# Edits to a minibinder against an archaeal HEPN domain-containing protein

The starting design is a 66-residue helical minibinder, modelled with its first helix, the following loop and its third helix against a HEPN domain-containing protein from Archaea. All structures and outcomes described here are computed predictions that no experiment has verified.

Target sequence: MDIEECYSKGFIRKTSIDKELMKSLVKMSESKIIAINSAKIDEITISAYVSMAYDALREILEAICIGKGYKVTSHQCIGELLKTITLNFEYVEFDRMRYIRNGINYYGKEIDLEQGKELLQKILALRVKIKERELKN

Starting binder sequence: MSARARRRAELAEQIDRFLKERLGIDDIDSLDDPEPLLAFLRERARTATDPDDAAWFRERVRNVLR

The two are predicted to dock like this:
Amino acid sequence: MDIEECYSKGFIRKTSIDKELMKSLVKMSESKIIAINSAKIDEITISAYVSMAYDALREILEAICIGKGYKVTSHQCIGELLKTITLNFEYVEFDRMRYIRNGINYYGKEIDLEQGKELLQKILALRVKIKERELKN
Amino acid sequence: MSARARRRAELAEQIDRFLKERLGIDDIDSLDDPEPLLAFLRERARTATDPDDAAWFRERVRNVLR
Repeated sequence: MDIEECYSKGFIRKTSIDKELMKSLVKMSESKIIAINSAKIDEITISAYVSMAYDALREILEAICIGKGYKVTSHQCIGELLKTITLNFEYVEFDRMRYIRNGINYYGKEIDLEQGKELLQKILALRVKIKERELKN
Repeated sequence: MSARARRRAELAEQIDRFLKERLGIDDIDSLDDPEPLLAFLRERARTATDPDDAAWFRERVRNVLR
């Protein structure tokens, strides 16, 4: 789905800047990071924490979209929009992480523990990098 | 690949086929109305003869609603 389809299907809408929603999304993201940092991660739990880390990243990306005046309701369209409106957005990394998370959630795919730990750290690092770059306090 | 892993791949293929053939989408994030997918998943959970398959489909329903 490209950016034009994202608009035509109503997944992207221009909105007024909602600073309270931005704050809420950042807080939700931080709560997930706290949970991940307290987690026992093993073969049983790794897929859940990879999915949670992805959601924490997505919440930061959604907050960025809102701060730029966009409400976006599709994860794919978050990536398409940010690729369009920001310089050097890590689209390929994000799209890969989204694909893997959809495999976990909707197709019941399991992830190897060591591969999952590596992916988890990549997601967390990407979240920090983008948050620092786009959501300076 | 274990027999469980093969079975899960078969069940996942049913979902992928439904999305492509009945809804015309290749990526689940292109789904704007979840109700047809939920109805499909709920029917598979109800009609599954293996309790493990039924539980697997119910987990998919929960994740779509999330």

The binder's Ala12, Ile15, Trp56 and Arg60 gather around target Tyr107, while its Ile28, Arg60, Asn63 and Val64 meet target Tyr106. Arg60 and Asn63 also hydrogen bond to the backbone of target Asn105. In the binder's loop, Asp27 and Asp29 form salt bridges with target Arg98. Each step edits the parent, meaning the best binder so far.

## Step 1: A12Q

A12Q is worth a look, because it is predicted to impair binding. In helix 1, glutamine rests on target Tyr107 as alanine does. New contacts appear elsewhere, but binder Asp29 loses its backbone hydrogen bond to target Ser74, suggesting that the longer side chain shifts the binder. The parent is kept.

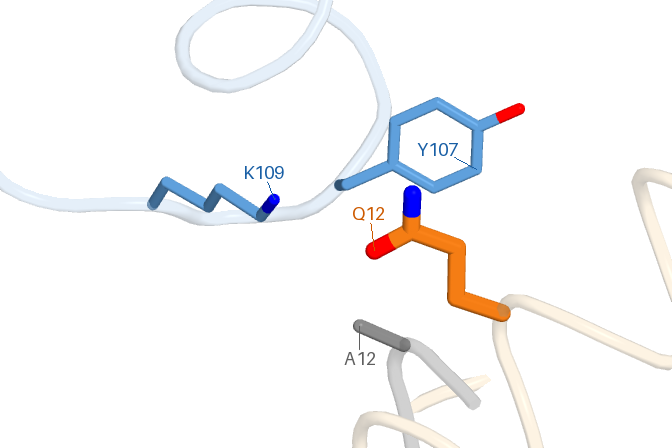
A12Q with target Tyr107 and Lys109, showing the old side chain in gray, the new one in orange and target residues in blue. Only one of the repeated predictions is pictured each time, with dashes for its possible hydrogen bonds; the description keeps to bonds found in a majority of the models.

## Step 2: V64T

In our computational screen, V64T is predicted to leave binding about the same. Valine in helix 3 lies against target Tyr106, whereas the similarly sized, more polar threonine only grazes it. Close packing here may contribute little. The edit is not carried forward.

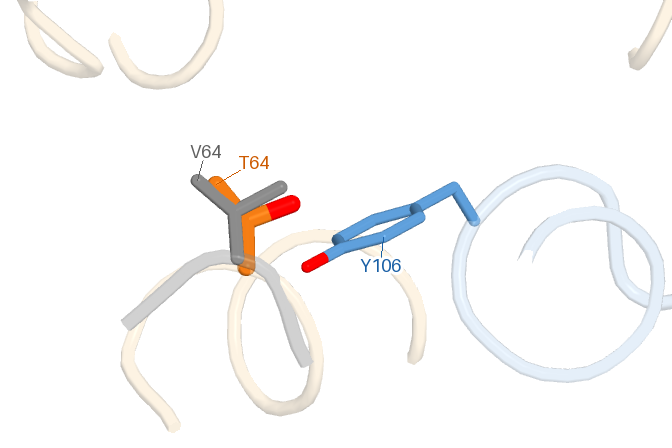
V64T beside target Tyr106.

## Step 3: I28R

The I28R variant's predicted engagement with the target fades sharply. The loop isoleucine nestles against target Asn102 and Tyr106, but with arginine the binder cannot be placed reliably. A long, charged side chain probably suits this packing site poorly, and Ile28 stays.

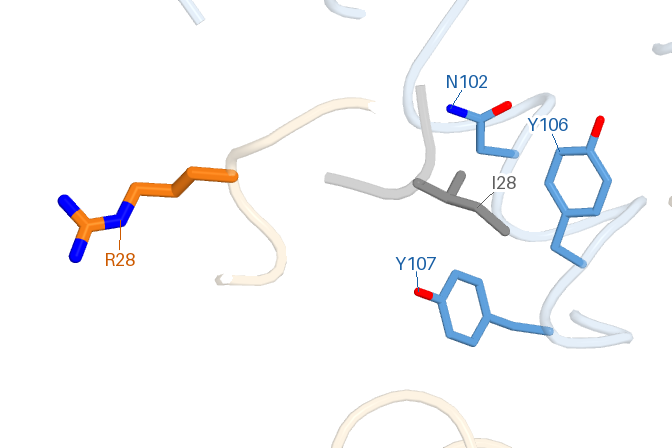
I28R overlaid on the parent's pose, with target Asn102, Tyr106 and Tyr107.

## Step 4: R60M

For the R60M variant, predicted affinity falls far below the parent's. Arginine in helix 3 hydrogen bonds to the target's Asn105 backbone and lies along its Tyr106 and Tyr107. Methionine's side chain cannot donate that bond, which may be why no dependable binding arrangement emerges. The edit is dropped.

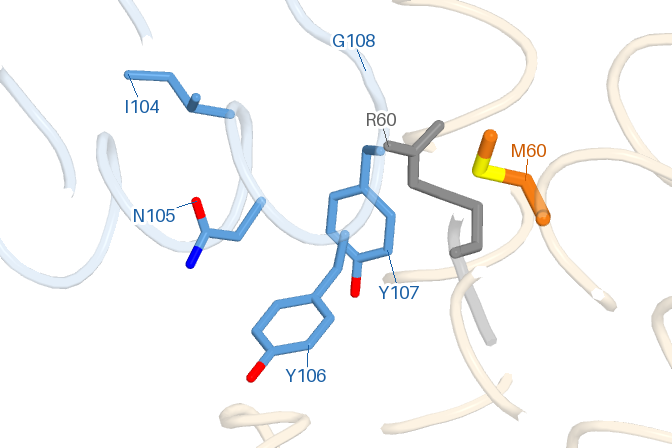
R60M with target residues Ile104 through Gly108.

## Step 5: D32F

D32F deserves attention because it is expected to impair binding severely. The loop aspartate touches target Phe11, so an aromatic partner might seem suitable, yet the variant's position on the target is uncertain. The contacts do not reveal why. Asp32 is retained.

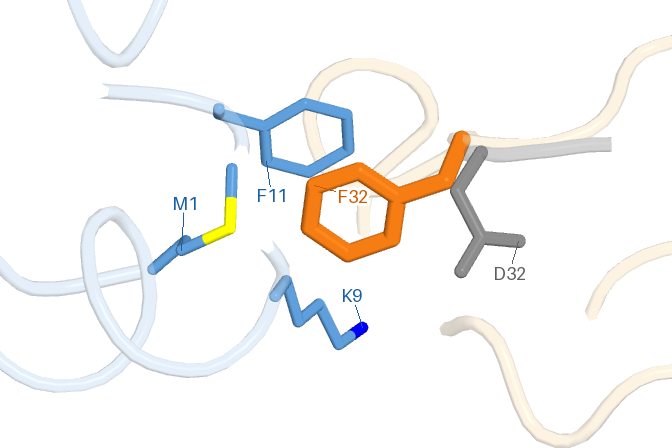
D32F overlaid on the parent's pose, with target Met1, Lys9 and Phe11.

## Step 6: N63E

Our screen predicts that N63E weakens binding. Asparagine in helix 3 hydrogen bonds to the target's Asn105 backbone, while glutamate, lacking a side-chain donor, only skims target Asn105 and Tyr106. Binder Arg60 also loses its bond to that backbone, so the two residues may support each other. The parent stands.

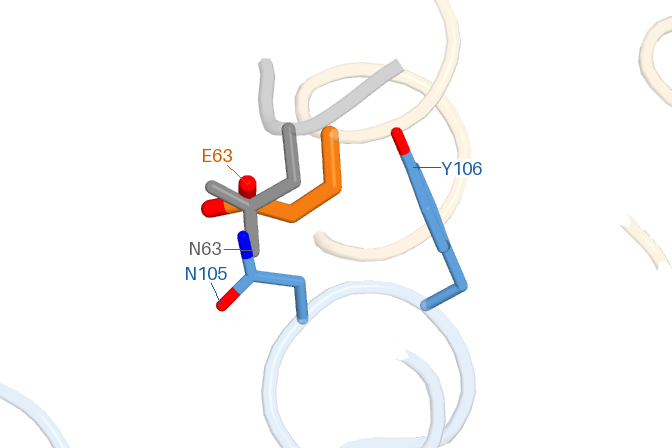
N63E with target Asn105 and Tyr106.

## Step 7: D16R

The D16R variant's modelled engagement with the target intensifies. Aspartate in helix 1 scarcely reaches target Tyr107, whereas arginine settles against it, and binder Leu19 joins in. Arginine's long chain and flat guanidinium group plausibly cover the aromatic ring better than a short carboxylate. This variant becomes the parent.

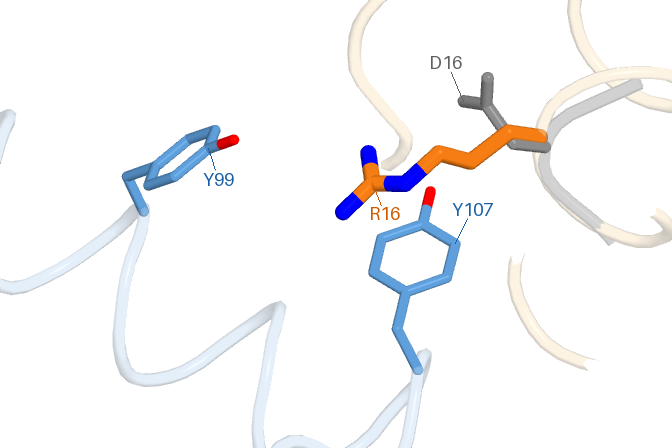
D16R with target Tyr99 and Tyr107.

## Step 8: N63L

For the N63L variant, computed affinity drops steeply relative to the new parent. Leucine still touches target Asn105 but gives up the hydrogen bond to its backbone and the contact with target Tyr106. Together with N63E, this suggests that the amide's hydrogen bond matters more than bulk. Asn63 stays.

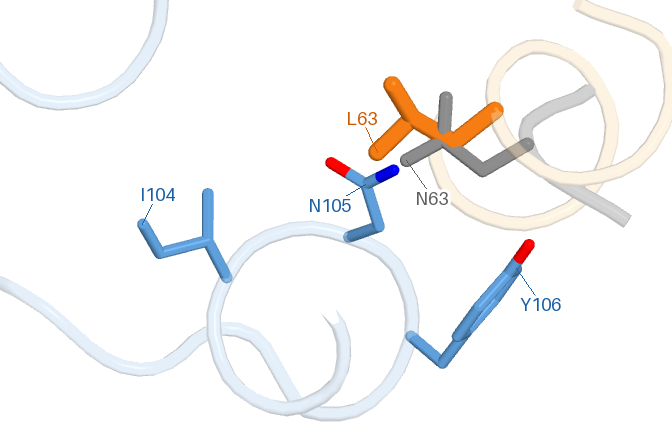
N63L with target Ile104, Asn105 and Tyr106.

## Step 9: R60M

R60M merits a second look, because with Arg16 in the binder it is again predicted to impair binding greatly. This time methionine sits against target Tyr106, as arginine does, but the hydrogen bond to the target's Asn105 backbone is missing. Packing alone appears insufficient, and the edit is discarded.

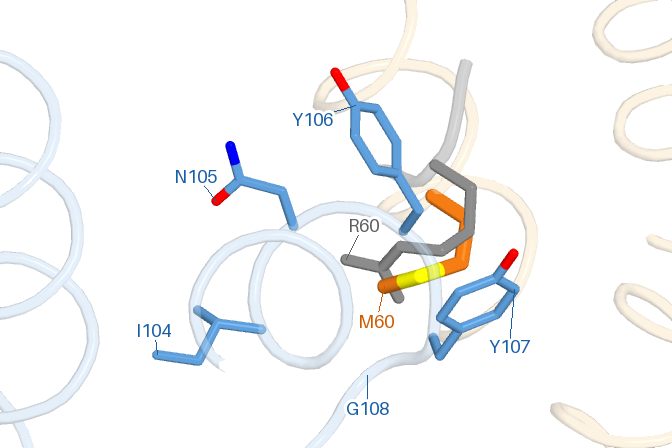
R60M with target Ile104, Asn105, Tyr106, Tyr107 and Gly108.

## Step 10: I28N

In the screen, I28N is predicted to weaken binding drastically. Isoleucine offers a nonpolar surface to target Asn102 and Tyr106, and the asparagine variant finds no convincing fit. Like arginine, a polar amide probably cannot reproduce that packing, even at a similar size. The parent is unchanged.

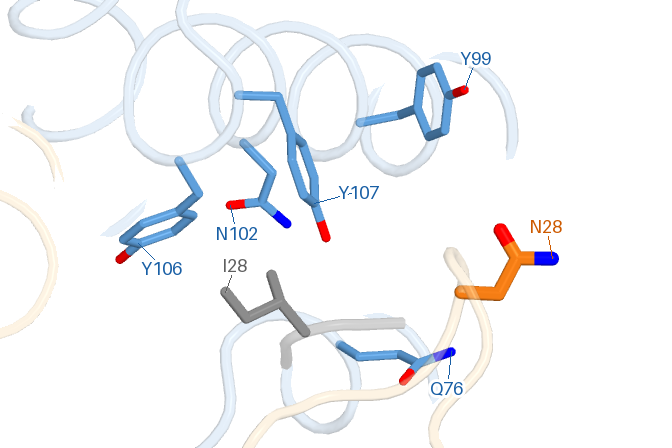
I28N overlaid on the parent's pose, with target residues including Asn102, Tyr106 and Tyr107.

## Step 11: L37F/R44Q

The L37F/R44Q variant's engagement with the target is predicted to strengthen. Neither helix 2 position contacts the target consistently, before or after. Elsewhere, binder Asp29 gains packing with target His75, while binder Ser30 loses its hydrogen bond to target Gln76 and binder Asn63 leaves target Tyr106. The effect may be indirect, through the binder's fold, and cannot be assigned to either edit alone. Both pass into the parent.

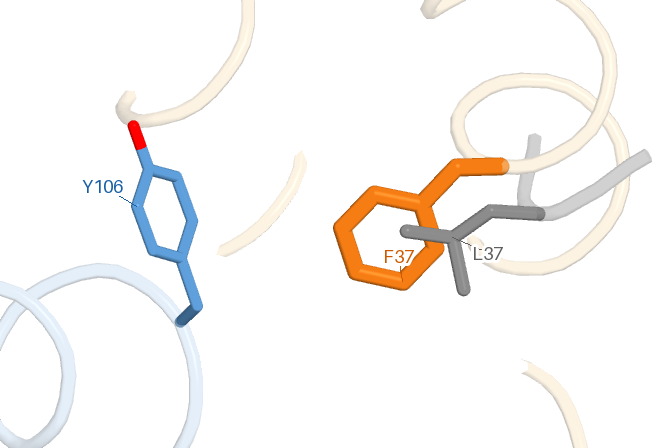
L37F with target Tyr106.

## Step 12: K20R/S30F

For the K20R/S30F variant, expected affinity falls far below the parent's. Position 20 in helix 1 makes no lasting target contact with either side chain. In the loop, phenylalanine presses against target Met1, Phe11 and Gln76, which serine only brushes. However, binder Asp32 loses contact with Phe11, and binder Arg4 loses a salt bridge with target Glu110. The ring may displace useful contacts, although the edits are not tested separately. Neither is kept.

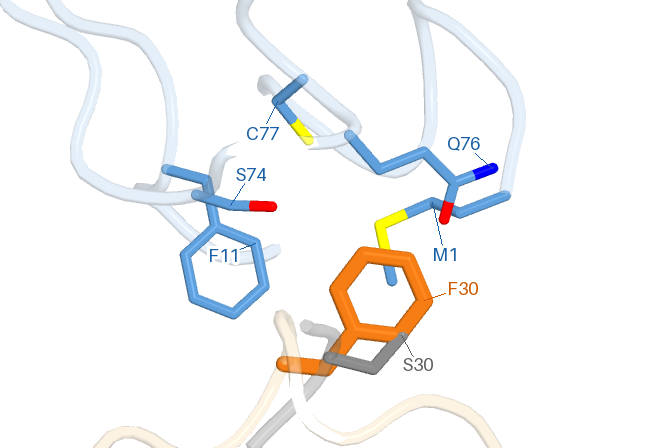
S30F with target residues including Met1, Phe11 and Gln76.

## Step 13: I28M/D29W

I28M/D29W is notable for a large predicted loss of binding. In the parent's loop, Ile28 meets target Asn102 and Tyr106, while Asp29 pairs with target Arg98 and hydrogen bonds to target Asn102 and, through backbone, Ser74. The variant has no trustworthy placement. Trading the carboxylate for a bulky ring could break this network, but methionine may also contribute. Both edits are dropped.

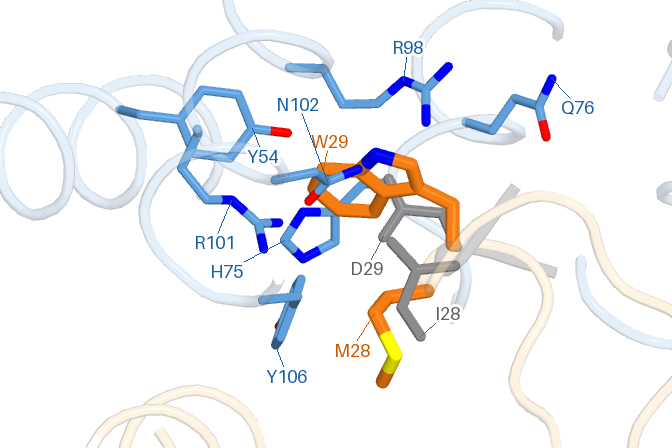
I28M/D29W overlaid on the parent's pose, with target residues including His75, Arg98, Asn102 and Tyr106.

## Step 14: A12I

Our screen predicts that A12I weakens binding greatly. Isoleucine keeps alanine's contact with target Tyr107 and binder Arg60 gains packing, but binder Arg16 now lies near the like charge of target Lys109. Repulsion may play a part. Since glutamine also fares worse here, the site probably favors a small side chain. Ala12 remains.

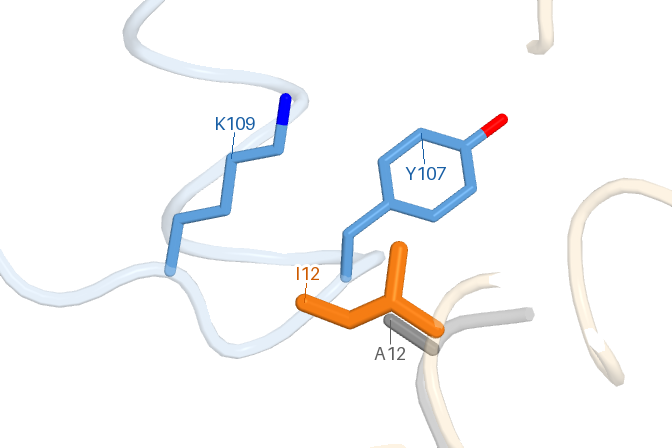
A12I with target Tyr107 and Lys109.

## Step 15: L19N

The L19N variant's computed engagement with the target fades. In helix 1, leucine's packing against target Tyr107 gives way to a hydrogen bond. Binder Ser30 regains its bond to target Gln76, while binder Arg4 loses its salt bridge with target Glu110. Nonpolar cover for the ring seems more valuable than the added hydrogen bonds, and Leu19 stays.

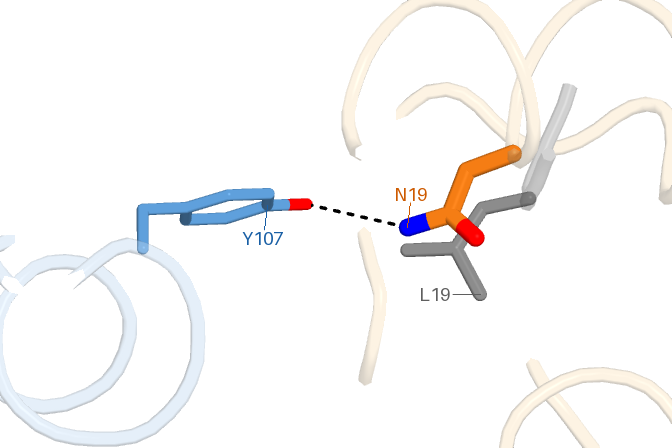
L19N beside target Tyr107.

## Step 16: R60Y/R66K

For the R60Y/R66K variant, predicted affinity declines sharply. In the parent, Arg60 bonds to the target's Asn105 backbone, and the terminal Arg66 hydrogen bonds to target Ser51 and Asn105. How the variant would sit is unresolved. Losing Arg60 could suffice, judging by R60M, but the lysine's share is unknown. The parent is retained.

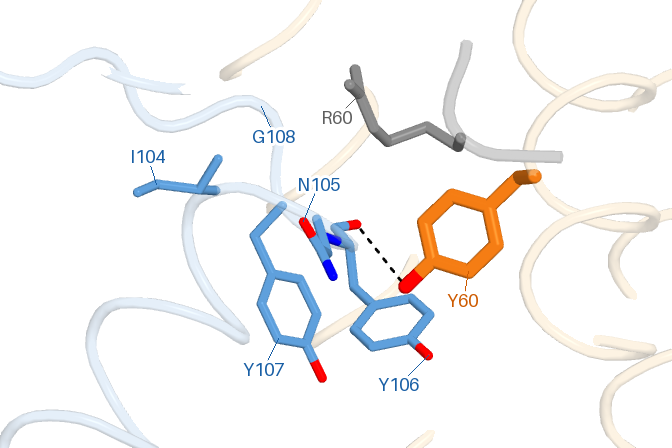
R60Y with target residues Ile104 through Gly108.

## Step 17: W56F

W56F is worth a look, because it is predicted to improve binding. Phenylalanine in helix 3 preserves tryptophan's contacts with target Tyr107 and Gly108. Binder Arg8 also gains a hydrogen bond to the Gly108 backbone and packs against target Glu110, perhaps because the smaller ring leaves it room. This variant becomes the parent.

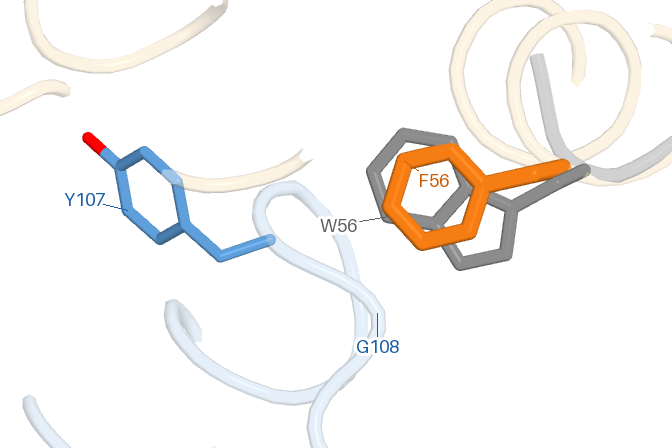
W56F with target Tyr107 and Gly108.

## Step 18: I28L

In our screen, I28L is predicted to weaken binding severely. Leucine keeps the contact with target Tyr106 but trades target Asn102 for Tyr107. Since these isomers differ only in branching, the loop site appears to depend on isoleucine's shape as well as its nonpolar character. The edit is not adopted.

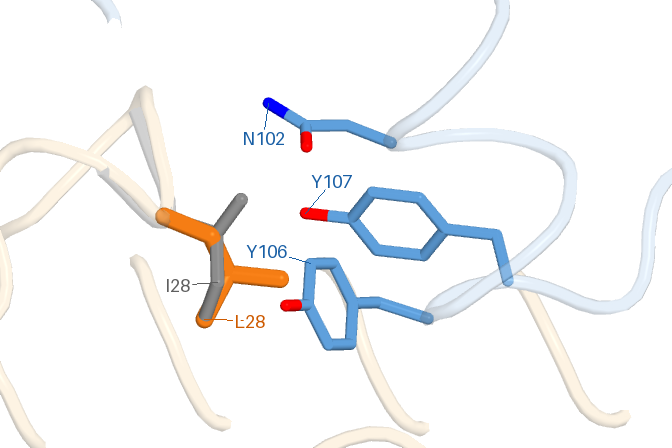
I28L with target Asn102, Tyr106 and Tyr107.

## Step 19: R60H/R66P

The R60H/R66P variant's predicted engagement with the target fades drastically. In this parent, Arg66 hardly reaches target Asp55, while Arg60 holds the target's Asn105 backbone and Tyr106. No reliable complex emerges for the variant. Histidine may be too short to replace arginine, consistent with the other edits at position 60, although proline's effect is not isolated. Neither edit is kept.

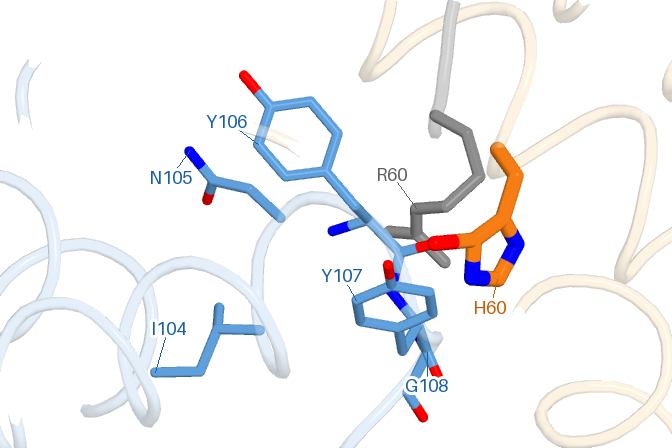
R60H with target residues Ile104 through Gly108.

## The final design and what the target favors

The best design carries D16R/L37F/R44Q/W56F. It is predicted to bind far better than the starting design, and its interface is modelled with confidence.

Final binder sequence: MSARARRRAELAEQIRRFLKERLGIDDIDSLDDPEPFLAFLREQARTATDPDDAAFFRERVRNVLR

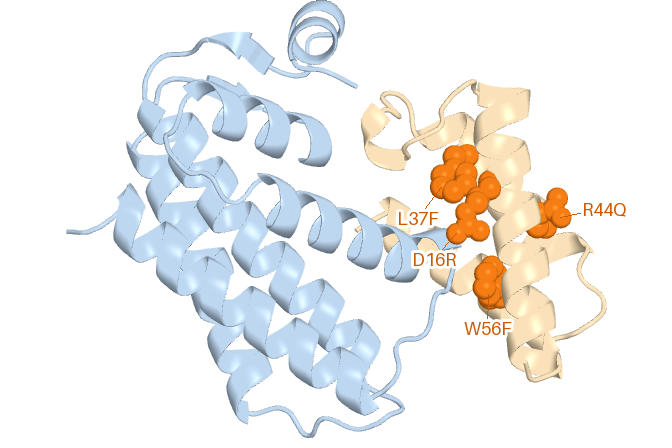
The final complex, with the target in pale blue, the binder in pale orange and the side chains that differ from the start as orange spheres.

The predictions favor a binder that closely surrounds the target's Tyr106 and Tyr107. Around Tyr107, this means a small Ala12, nonpolar Ile15 and Leu19, a long Arg16, and phenylalanine in preference to tryptophan at position 56. Against Tyr106, they favor isoleucine specifically at binder position 28, while position 64 accepts valine or threonine.

Polar contacts frame this packing. The target's Asn105 backbone is best served by the hydrogen bond donors of binder Arg60 and Asn63. The binder's acidic Asp27 and Asp29 complement target Arg98, and its basic Arg4 and Arg8 complement target Glu110. Away from the interface, binder Phe37 and Gln44 are favored as a pair.

The predictions argue against enlarging binder Ala12, putting a polar amide at position 19, or replacing Ile28, Arg60 or Asn63. They also discourage aromatic residues at loop positions 29, 30 and 32, although only the last is tested alone.